# Minibinder mutants against a bacterial bAvd-like domain-containing protein

Target sequence: MRYEELPVFRDVHELTLKICDMTQNFRRDYKYTLGEDMRRDCLKMMRGIYKVNRARDKALYFDEFLDDFELLKMEVRICGDLKLLSVSQQGSIIEMMDKIGKQIRGWRKSSLLARVSSVTADESEQ

Starting binder: SEILRRAAEALAAAKSDPERYNIWYEAVGQIQAKYSSNDGDSRSKRLEELKILFDRLSAAIKAN

In silico complex, binder last:
Amino acid sequence: MRYEELPVFRDVHELTLKICDMTQNFRRDYKYTLGEDMRRDCLKMMRGIYKVNRARDKALYFDEFLDDFELLKMEVRICGDLKLLSVSQQGSIIEMMDKIGKQIRGWRKSSLLARVSSVTADESEQ
Amino acid sequence: SEILRRAAEALAAAKSDPERYNIWYEAVGQIQAKYSSNDGDSRSKRLEELKILFDRLSAAIKAN
Repeated sequence: MRYEELPVFRDVHELTLKICDMTQNFRRDYKYTLGEDMRRDCLKMMRGIYKVNRARDKALYFDEFLDDFELLKMEVRICGDLKLLSVSQQGSIIEMMDKIGKQIRGWRKSSLLARVSSVTADESEQ
Repeated sequence: SEILRRAAEALAAAKSDPERYNIWYEAVGQIQAKYSSNDGDSRSKRLEELKILFDRLSAAIKAN
């Protein structure tokens, strides 16, 4: 399946667009620092999905995605602390991130089960 | 961790939230460079230090 057809890619892309829209309105102190860092982290996550989808051994790329994702979660919470997002905006972003997290954990589990099943089937044939 | 200690000192001395964020951002870069390997131990230490650093930034912002 092409990576742009994956539900998780579409959700990260939607998150990226929302982050771009919201960060355009940041105060000057944060627009080109925190705002730029958040946009960059979103793009890293999108590339991360491409890498996971392409890779035969996906474990490293899942870990890299999750590291970028944790950093983005920290940045979103910093936005709340700095009052750069309304409660409603922050809640919407957190909800989108929760959905993405579930999709990535499900994909990682499914990918692992497929590899284990392949190994088990080979052993049974012997 | 020396990175975490220096960041804590800088956060305590900082006089504005933009300054506090810049201190955090610089320390994040230092932690990522220090633990740049993709092995599980390096990644675990990197995430642990980033979480400690975030908690300190959040506390510093809320205190001011």

All structures and outcomes here were predicted by computer and judged at the binding interface, not measured.

1. The first mutant had tyrosine in place of Pro18, which touched target Asp29 and Tyr30, and asparagine in place of Leu47, which touched target Glu70. Introducing both left predicted affinity about the same, so the starting binder remained the current lead. Tyr18 kept proline's contacts and added a backbone hydrogen bond to target Tyr30, while Asn47 only grazed target Asp67. A gain may have offset a loss.

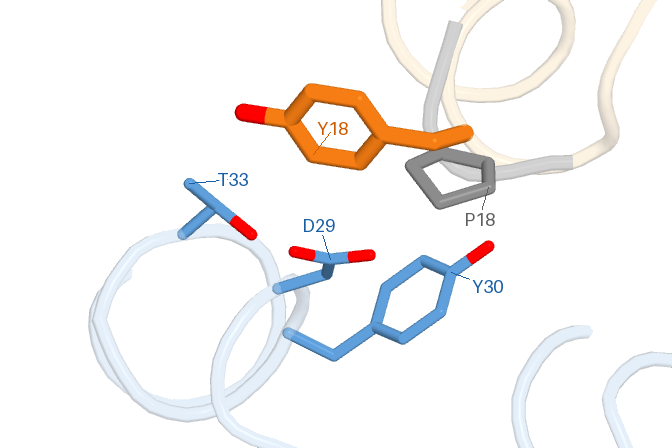
Tyrosine (orange) in place of Pro18 (gray), with target Asp29, Tyr30 and Thr33 (blue). Only one of the repeated predictions is pictured each time, with dashes for its possible hydrogen bonds; the text follows the consensus of the predictions, so the two can differ.

2. Tryptophan went in place of Pro18, beside target Asp29 and Tyr30, and phenylalanine in place of Gln32, which grazed target Leu71. With these mutations, the complex was predicted to form far less readily. Trp18 lay against target Thr33, which binder Tyr21 no longer touched, and Phe32 met target Asp67. The bulky indole may have displaced Tyr21.

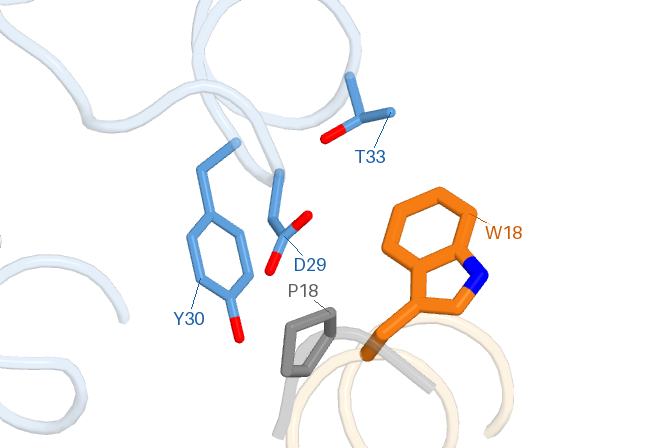
Tryptophan in place of Pro18, with target Asp29, Tyr30 and Thr33.

3. This mutant had glutamate in place of Tyr21 and aspartate in place of Phe54. The tyrosine had touched target Thr33, Leu34 and Ile78 and hydrogen-bonded to Asp37; the phenylalanine had covered target Met74, Arg77 and Ile78. Following these mutations, the modelled complex was far less stable. No reliable pose emerged, plausibly because two rings on a largely nonpolar surface had become charges, which are costly to bury.

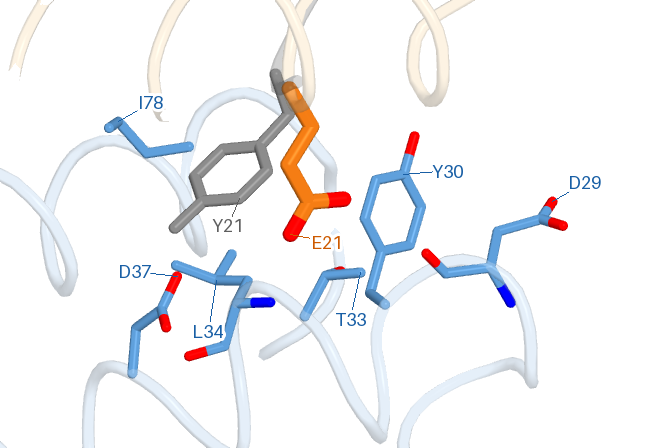
Glutamate in place of Tyr21, laid onto the earlier pose, with target Thr33, Leu34, Asp37 and Ile78.

4. Phenylalanine went in place of both Trp24, which touched target Leu71, Glu75 and Ile78, and Ile61, which touched target Asp81 and Leu82. Introducing the pair raised predicted affinity, and this mutant became the current lead. Phe24 retained only target Ile78, whereas Phe61 added that residue to isoleucine's contacts. Wider packing at position 61 may have been responsible, though neither mutation was tried alone.

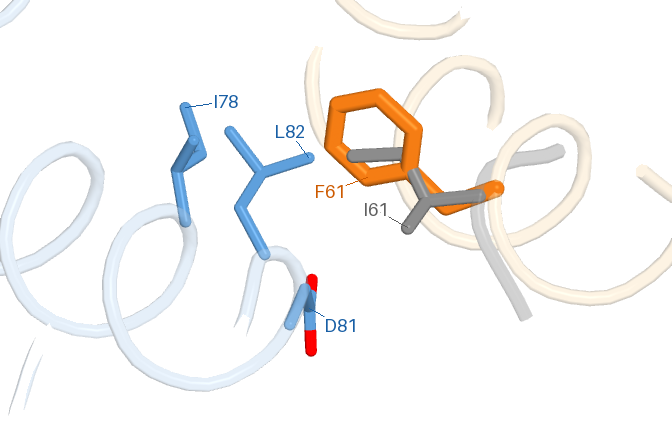
Phenylalanine in place of Ile61, with target Ile78, Asp81 and Leu82.

5. The binder received methionine in place of Phe24, which rested on target Ile78, and arginine in place of Phe54, which covered target Met74, Arg77 and Ile78. Its complex was expected to form far less readily. The binder could not be placed with confidence, but Arg54 would probably have faced repulsion from target Arg77.

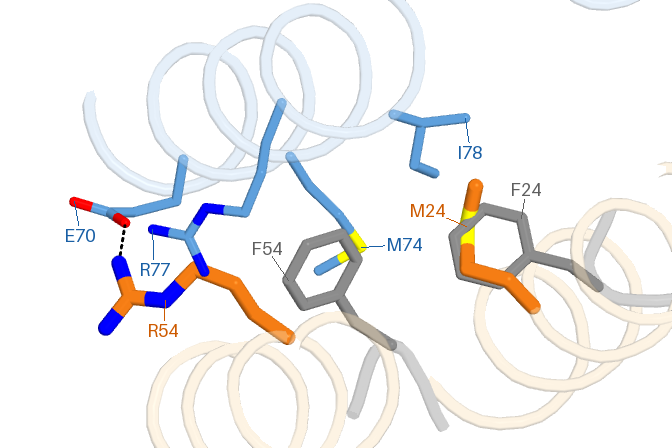
Arginine in place of Phe54 and methionine in place of Phe24, with target Met74, Arg77 and Ile78.

6. Glutamine went in place of Glu26, which had no lasting target contact, and threonine in place of Phe54, over target Met74, Arg77 and Ile78. Following these mutations, the predicted complex was more stable, and both were carried into the current lead. Gln26 stayed out of contact, Thr54 touched target Met74 and Arg77, and binder Asp55 gained a salt bridge to that arginine. The smaller threonine may have made room for this pairing.

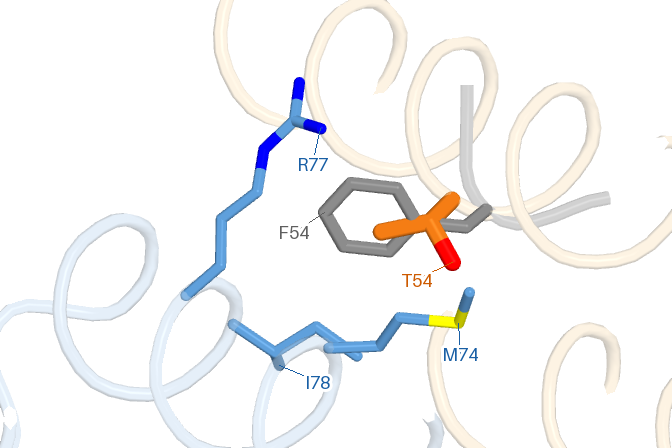
Threonine in place of Phe54, with target Met74, Arg77 and Ile78.

7. This mutant had isoleucine in place of both Phe24 and Leu57, each of which leaned on target Ile78. Introducing them sharply lowered predicted affinity. No dependable pose was available to explain why, although isoleucine branches close to the backbone and may have fitted these helical positions poorly.

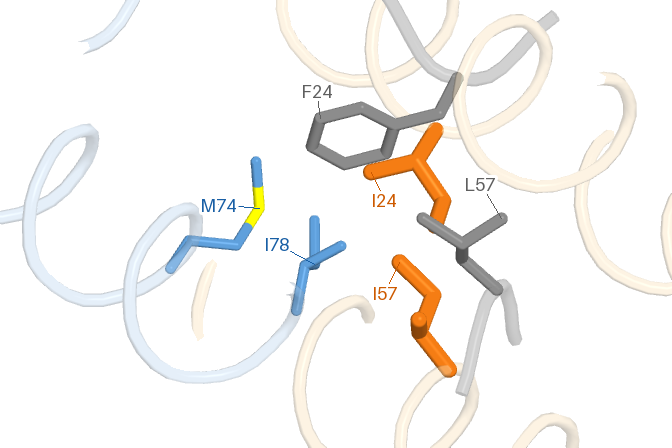
Isoleucine in place of Leu57 and Phe24, with target Met74 and Ile78.

8. Phenylalanine went in place of Arg43, which formed salt bridges with target Asp63 and Asp67 and hydrogen-bonded to the former's backbone, and arginine in place of Lys51, which touched target Met74. With both, the complex was predicted to form less readily. Phe43 lay against target Asp63, Glu64 and Asp67 with no charge to offer them. Arg51 kept the methionine contact and gained a salt bridge to target Glu70, apparently too little compensation.

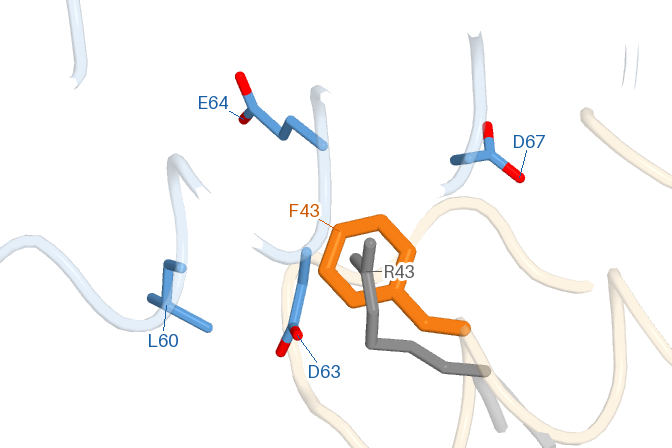
Phenylalanine in place of Arg43, with target Asp63, Glu64 and Asp67.

9. The binder received lysine in place of Asp17, which touched target Leu82, and leucine in place of Asn38, a loop residue against target Leu60. Following these mutations, the modelled complex was less stable. Both new side chains kept the same partners, so the contacts did not explain the decline.

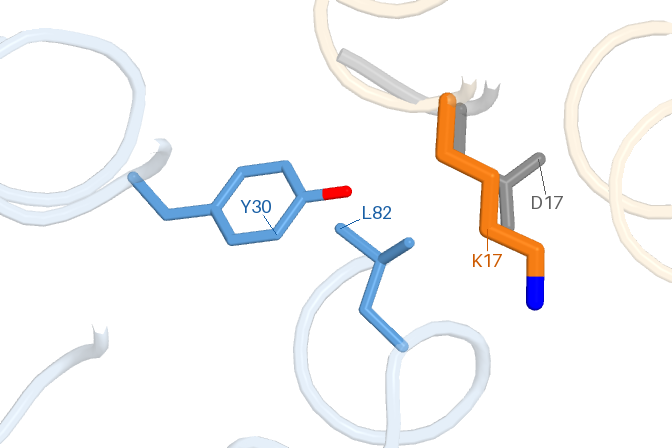
Lysine in place of Asp17, with target Tyr30 and Leu82.

10. Tyrosine went in place of Thr54, which touched target Met74 and Arg77, and glutamate in place of Asp55, that arginine's salt-bridge partner. Introducing both kept predicted affinity about level, and the current lead was unchanged. Tyr54 added packing against target Ile78 and hydrogen bonds to target Arg77 and Asp81, but Glu55 made no lasting contact. The ring's gains may have balanced the lost bridge.

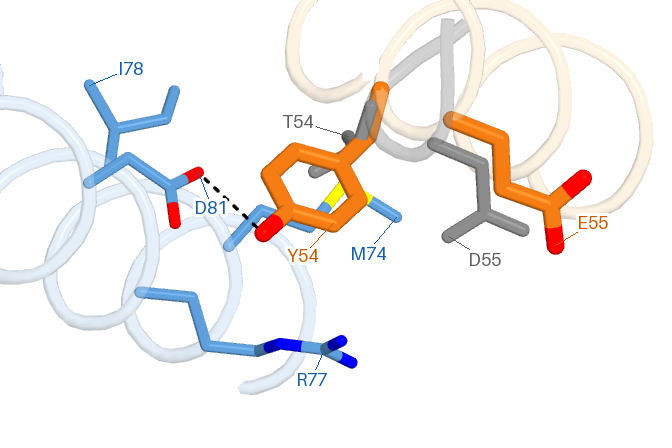
Tyrosine in place of Thr54 and glutamate in place of Asp55, with target Met74, Arg77, Ile78 and Asp81.

11. This mutant had lysine in place of Arg43, which paired with target Asp63 and Asp67, and proline in place of Asp55, which paired with target Arg77. Its complex was expected to form far less readily. The pose was uncertain, but proline removed a charge and, lacking a backbone amide hydrogen, may have disrupted the binder's third helix.

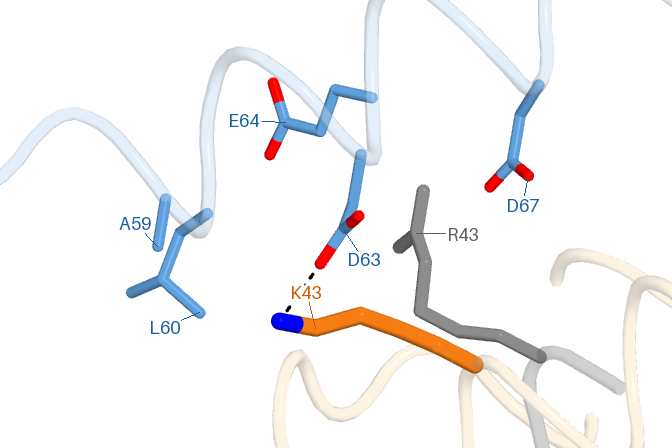
Lysine in place of Arg43, with target Asp63, Glu64 and Asp67.

12. Leucine went in place of Phe24, on target Ile78, and histidine in place of Arg43, which bridged target Asp63 and Asp67. Following these mutations, the computed complex was far less stable. No trustworthy arrangement emerged. Histidine, shorter and mostly neutral, probably could not sustain both salt bridges, and leucine offered less packing surface than the ring.

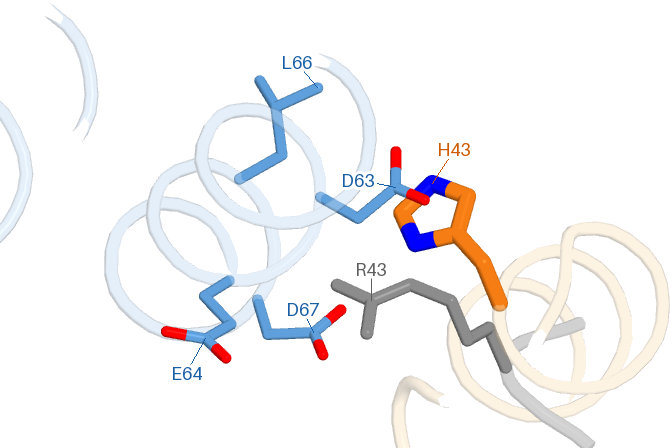
Histidine in place of Arg43, with target Asp63, Glu64, Leu66 and Asp67.

13. The binder received proline in place of Asp17, which touched target Leu82, and aspartate in place of Ser58, which hydrogen-bonded to target Arg77 and Asp81. Introducing them greatly lowered predicted affinity. The binder's position was unresolved. Asp58 may have been repelled by target Asp81, though the proline could also have contributed.

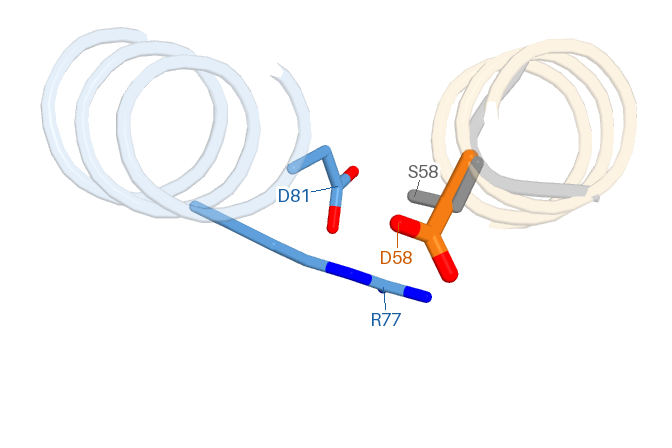
Aspartate in place of Ser58, laid onto the earlier pose, with target Arg77 and Asp81.

14. Aspartate went in place of Pro18, against target Asp29 and Tyr30, and arginine in place of Lys51, against target Met74. With these mutations, the complex was predicted to form far less readily. No clear pose resulted. Arg51 had fitted into the interface in mutant 8, so repulsion between binder Asp18 and target Asp29 seemed the likelier cause.

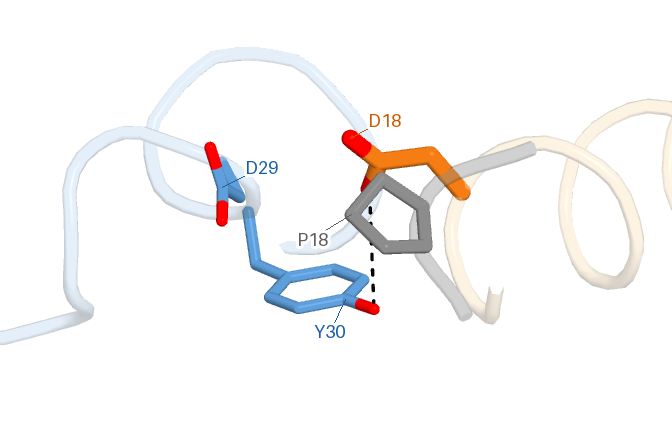
Aspartate in place of Pro18, with target Asp29 and Tyr30.

15. This mutant had tryptophan in place of Tyr25, which touched target Asp37 and hydrogen-bonded to Arg40, and glutamate in place of Ser58, which hydrogen-bonded to target Arg77 and Asp81. Following these mutations, the modelled complex was much less stable. Trp25 hydrogen-bonded to target Asp37, and Glu58 formed a salt bridge with target Arg77 but sat close to the negative Asp81. Binder Lys51 lost target Met74, and binder Thr54 lost target Arg77. Repulsion and disturbed packing probably outweighed the new bonds.

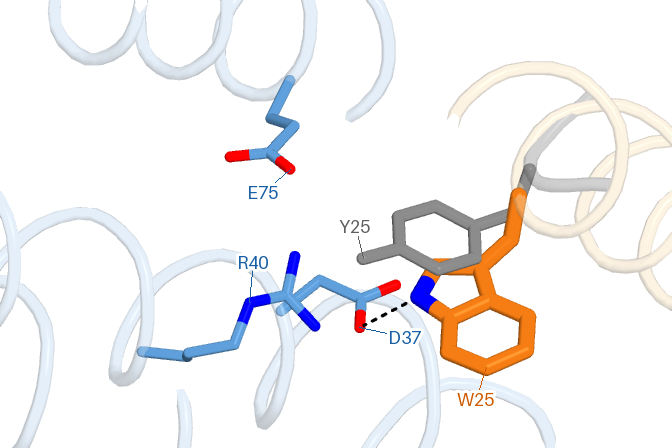
Tryptophan in place of Tyr25, with target Asp37, Arg40 and Glu75.

16. Tryptophan returned in place of Phe24, which touched only target Ile78, alongside serine in place of Asp39, a loop residue without lasting target contact. Introducing both raised predicted affinity, making this mutant the current lead. Trp24 again spanned target Leu71, Glu75 and Ile78, while Ser39 stayed out of contact. The larger ring was the likely reason, although an effect of the loop could not be excluded.

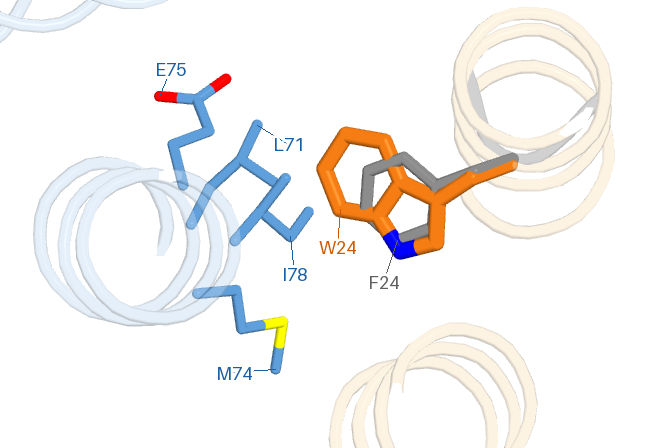
Tryptophan in place of Phe24, with target Leu71, Met74, Glu75 and Ile78.

17. Histidine went in place of Trp24, across target Leu71, Glu75 and Ile78, and tyrosine in place of Thr54, on target Met74 and Arg77. With both, the complex was expected to form far less readily. The new contacts could not be reliably assigned. Since mutant 10 had tolerated Tyr54, the smaller, more polar ring at position 24 was the stronger suspect.

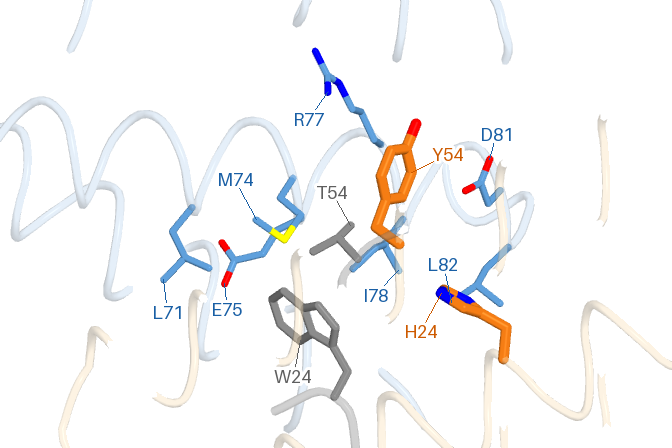
Tyrosine in place of Thr54 and histidine in place of Trp24, with target Leu71, Met74, Glu75, Arg77 and Ile78.

18. The binder received leucine in place of Asp17, which touched target Leu82, and methionine in place of Phe61, which covered target Ile78, Asp81 and Leu82. Following these mutations, the predicted complex was far less stable. Leu17 kept its partner, but Met61 lost target Ile78. Binder Pro18 left target Asp29 and Tyr30, while binder Tyr21 shifted to touch target Tyr30 and hydrogen-bond to Thr33 and the Leu34 backbone. This end of the interface had apparently settled into a poorer fit.

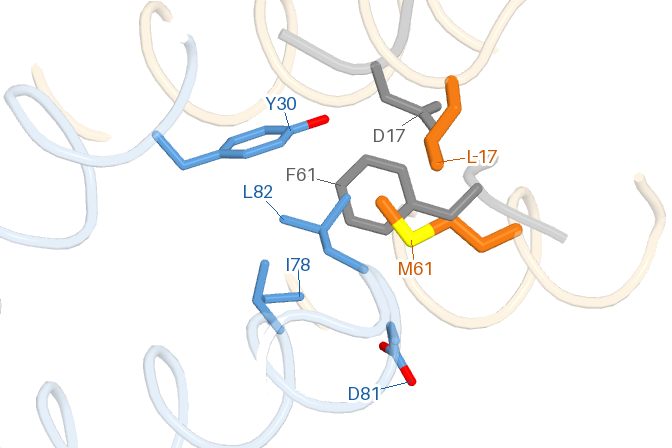
Methionine in place of Phe61 and leucine in place of Asp17, with target Tyr30, Ile78, Asp81 and Leu82.

19. Lysine went in place of both Trp24, which covered target Leu71, Glu75 and Ile78, and Arg43, which bridged target Asp63 and Asp67. Introducing the lysines steeply lowered predicted affinity. Lys24 formed salt bridges with target Asp37 and Glu75 and touched Met74, but neither it nor binder Tyr21 packed against target Ile78. Lys43 paired only with target Asp63. The new charge pairs seemingly could not repay the lost packing and arginine's wider reach.

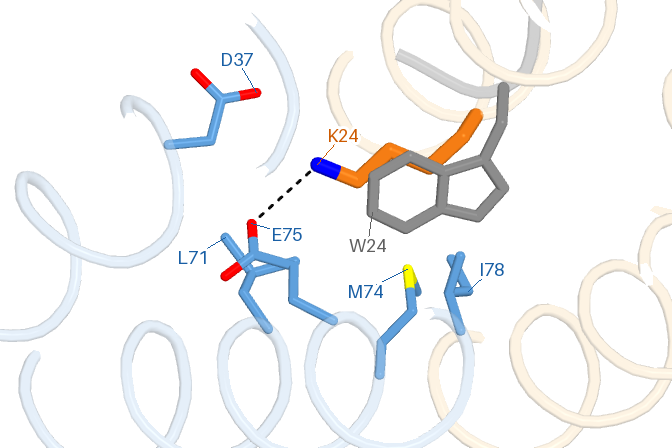
Lysine in place of Trp24, with target Asp37, Met74, Glu75 and Ile78.

Mutant 16 was the best overall and was predicted to bind far better than the starting binder. It carried glutamine in place of Glu26, serine in place of Asp39, threonine in place of Phe54 and phenylalanine in place of Ile61.

Final binder: SEILRRAAEALAAAKSDPERYNIWYQAVGQIQAKYSSNSGDSRSKRLEELKILTDRLSAAFKAN

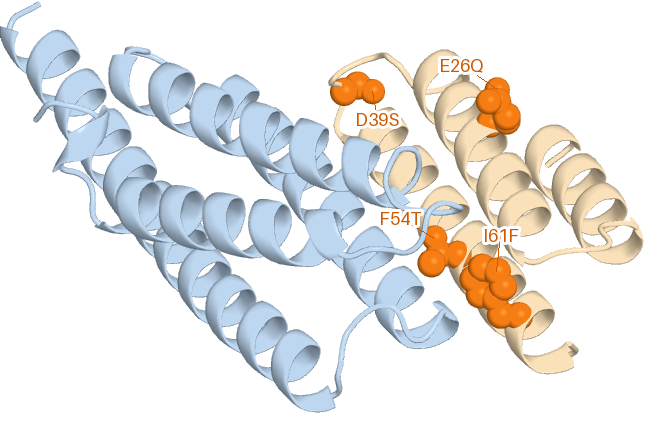
The final complex, with the target pale blue, the binder pale orange and side chains that differ from the start as orange spheres.

Because mutations came in pairs, the preferences at single positions were inferred. The predictions favored large nonpolar surfaces around target Ile78, supplied by binder Tyr21, Trp24, Leu57 and Phe61, with Pro18 against the target loop at Asp29 and Tyr30. They also favored matched charges: binder Arg43 and Arg46 at the acidic patch of target Asp63 and Asp67, and binder Asp55 opposite target Arg77. Binder position 54 suited an uncharged residue such as threonine, and position 58 a small, neutral serine able to hydrogen-bond to both target Arg77 and Asp81.

The predictions disfavored binders with acids at positions 18, 21 or 58, either charge at 54, proline within the third helix, or side chains smaller than phenylalanine at 24. Every mutant that replaced Asp17 or Arg43 also fared worse, and new salt bridges did not rescue designs that gave up established packing.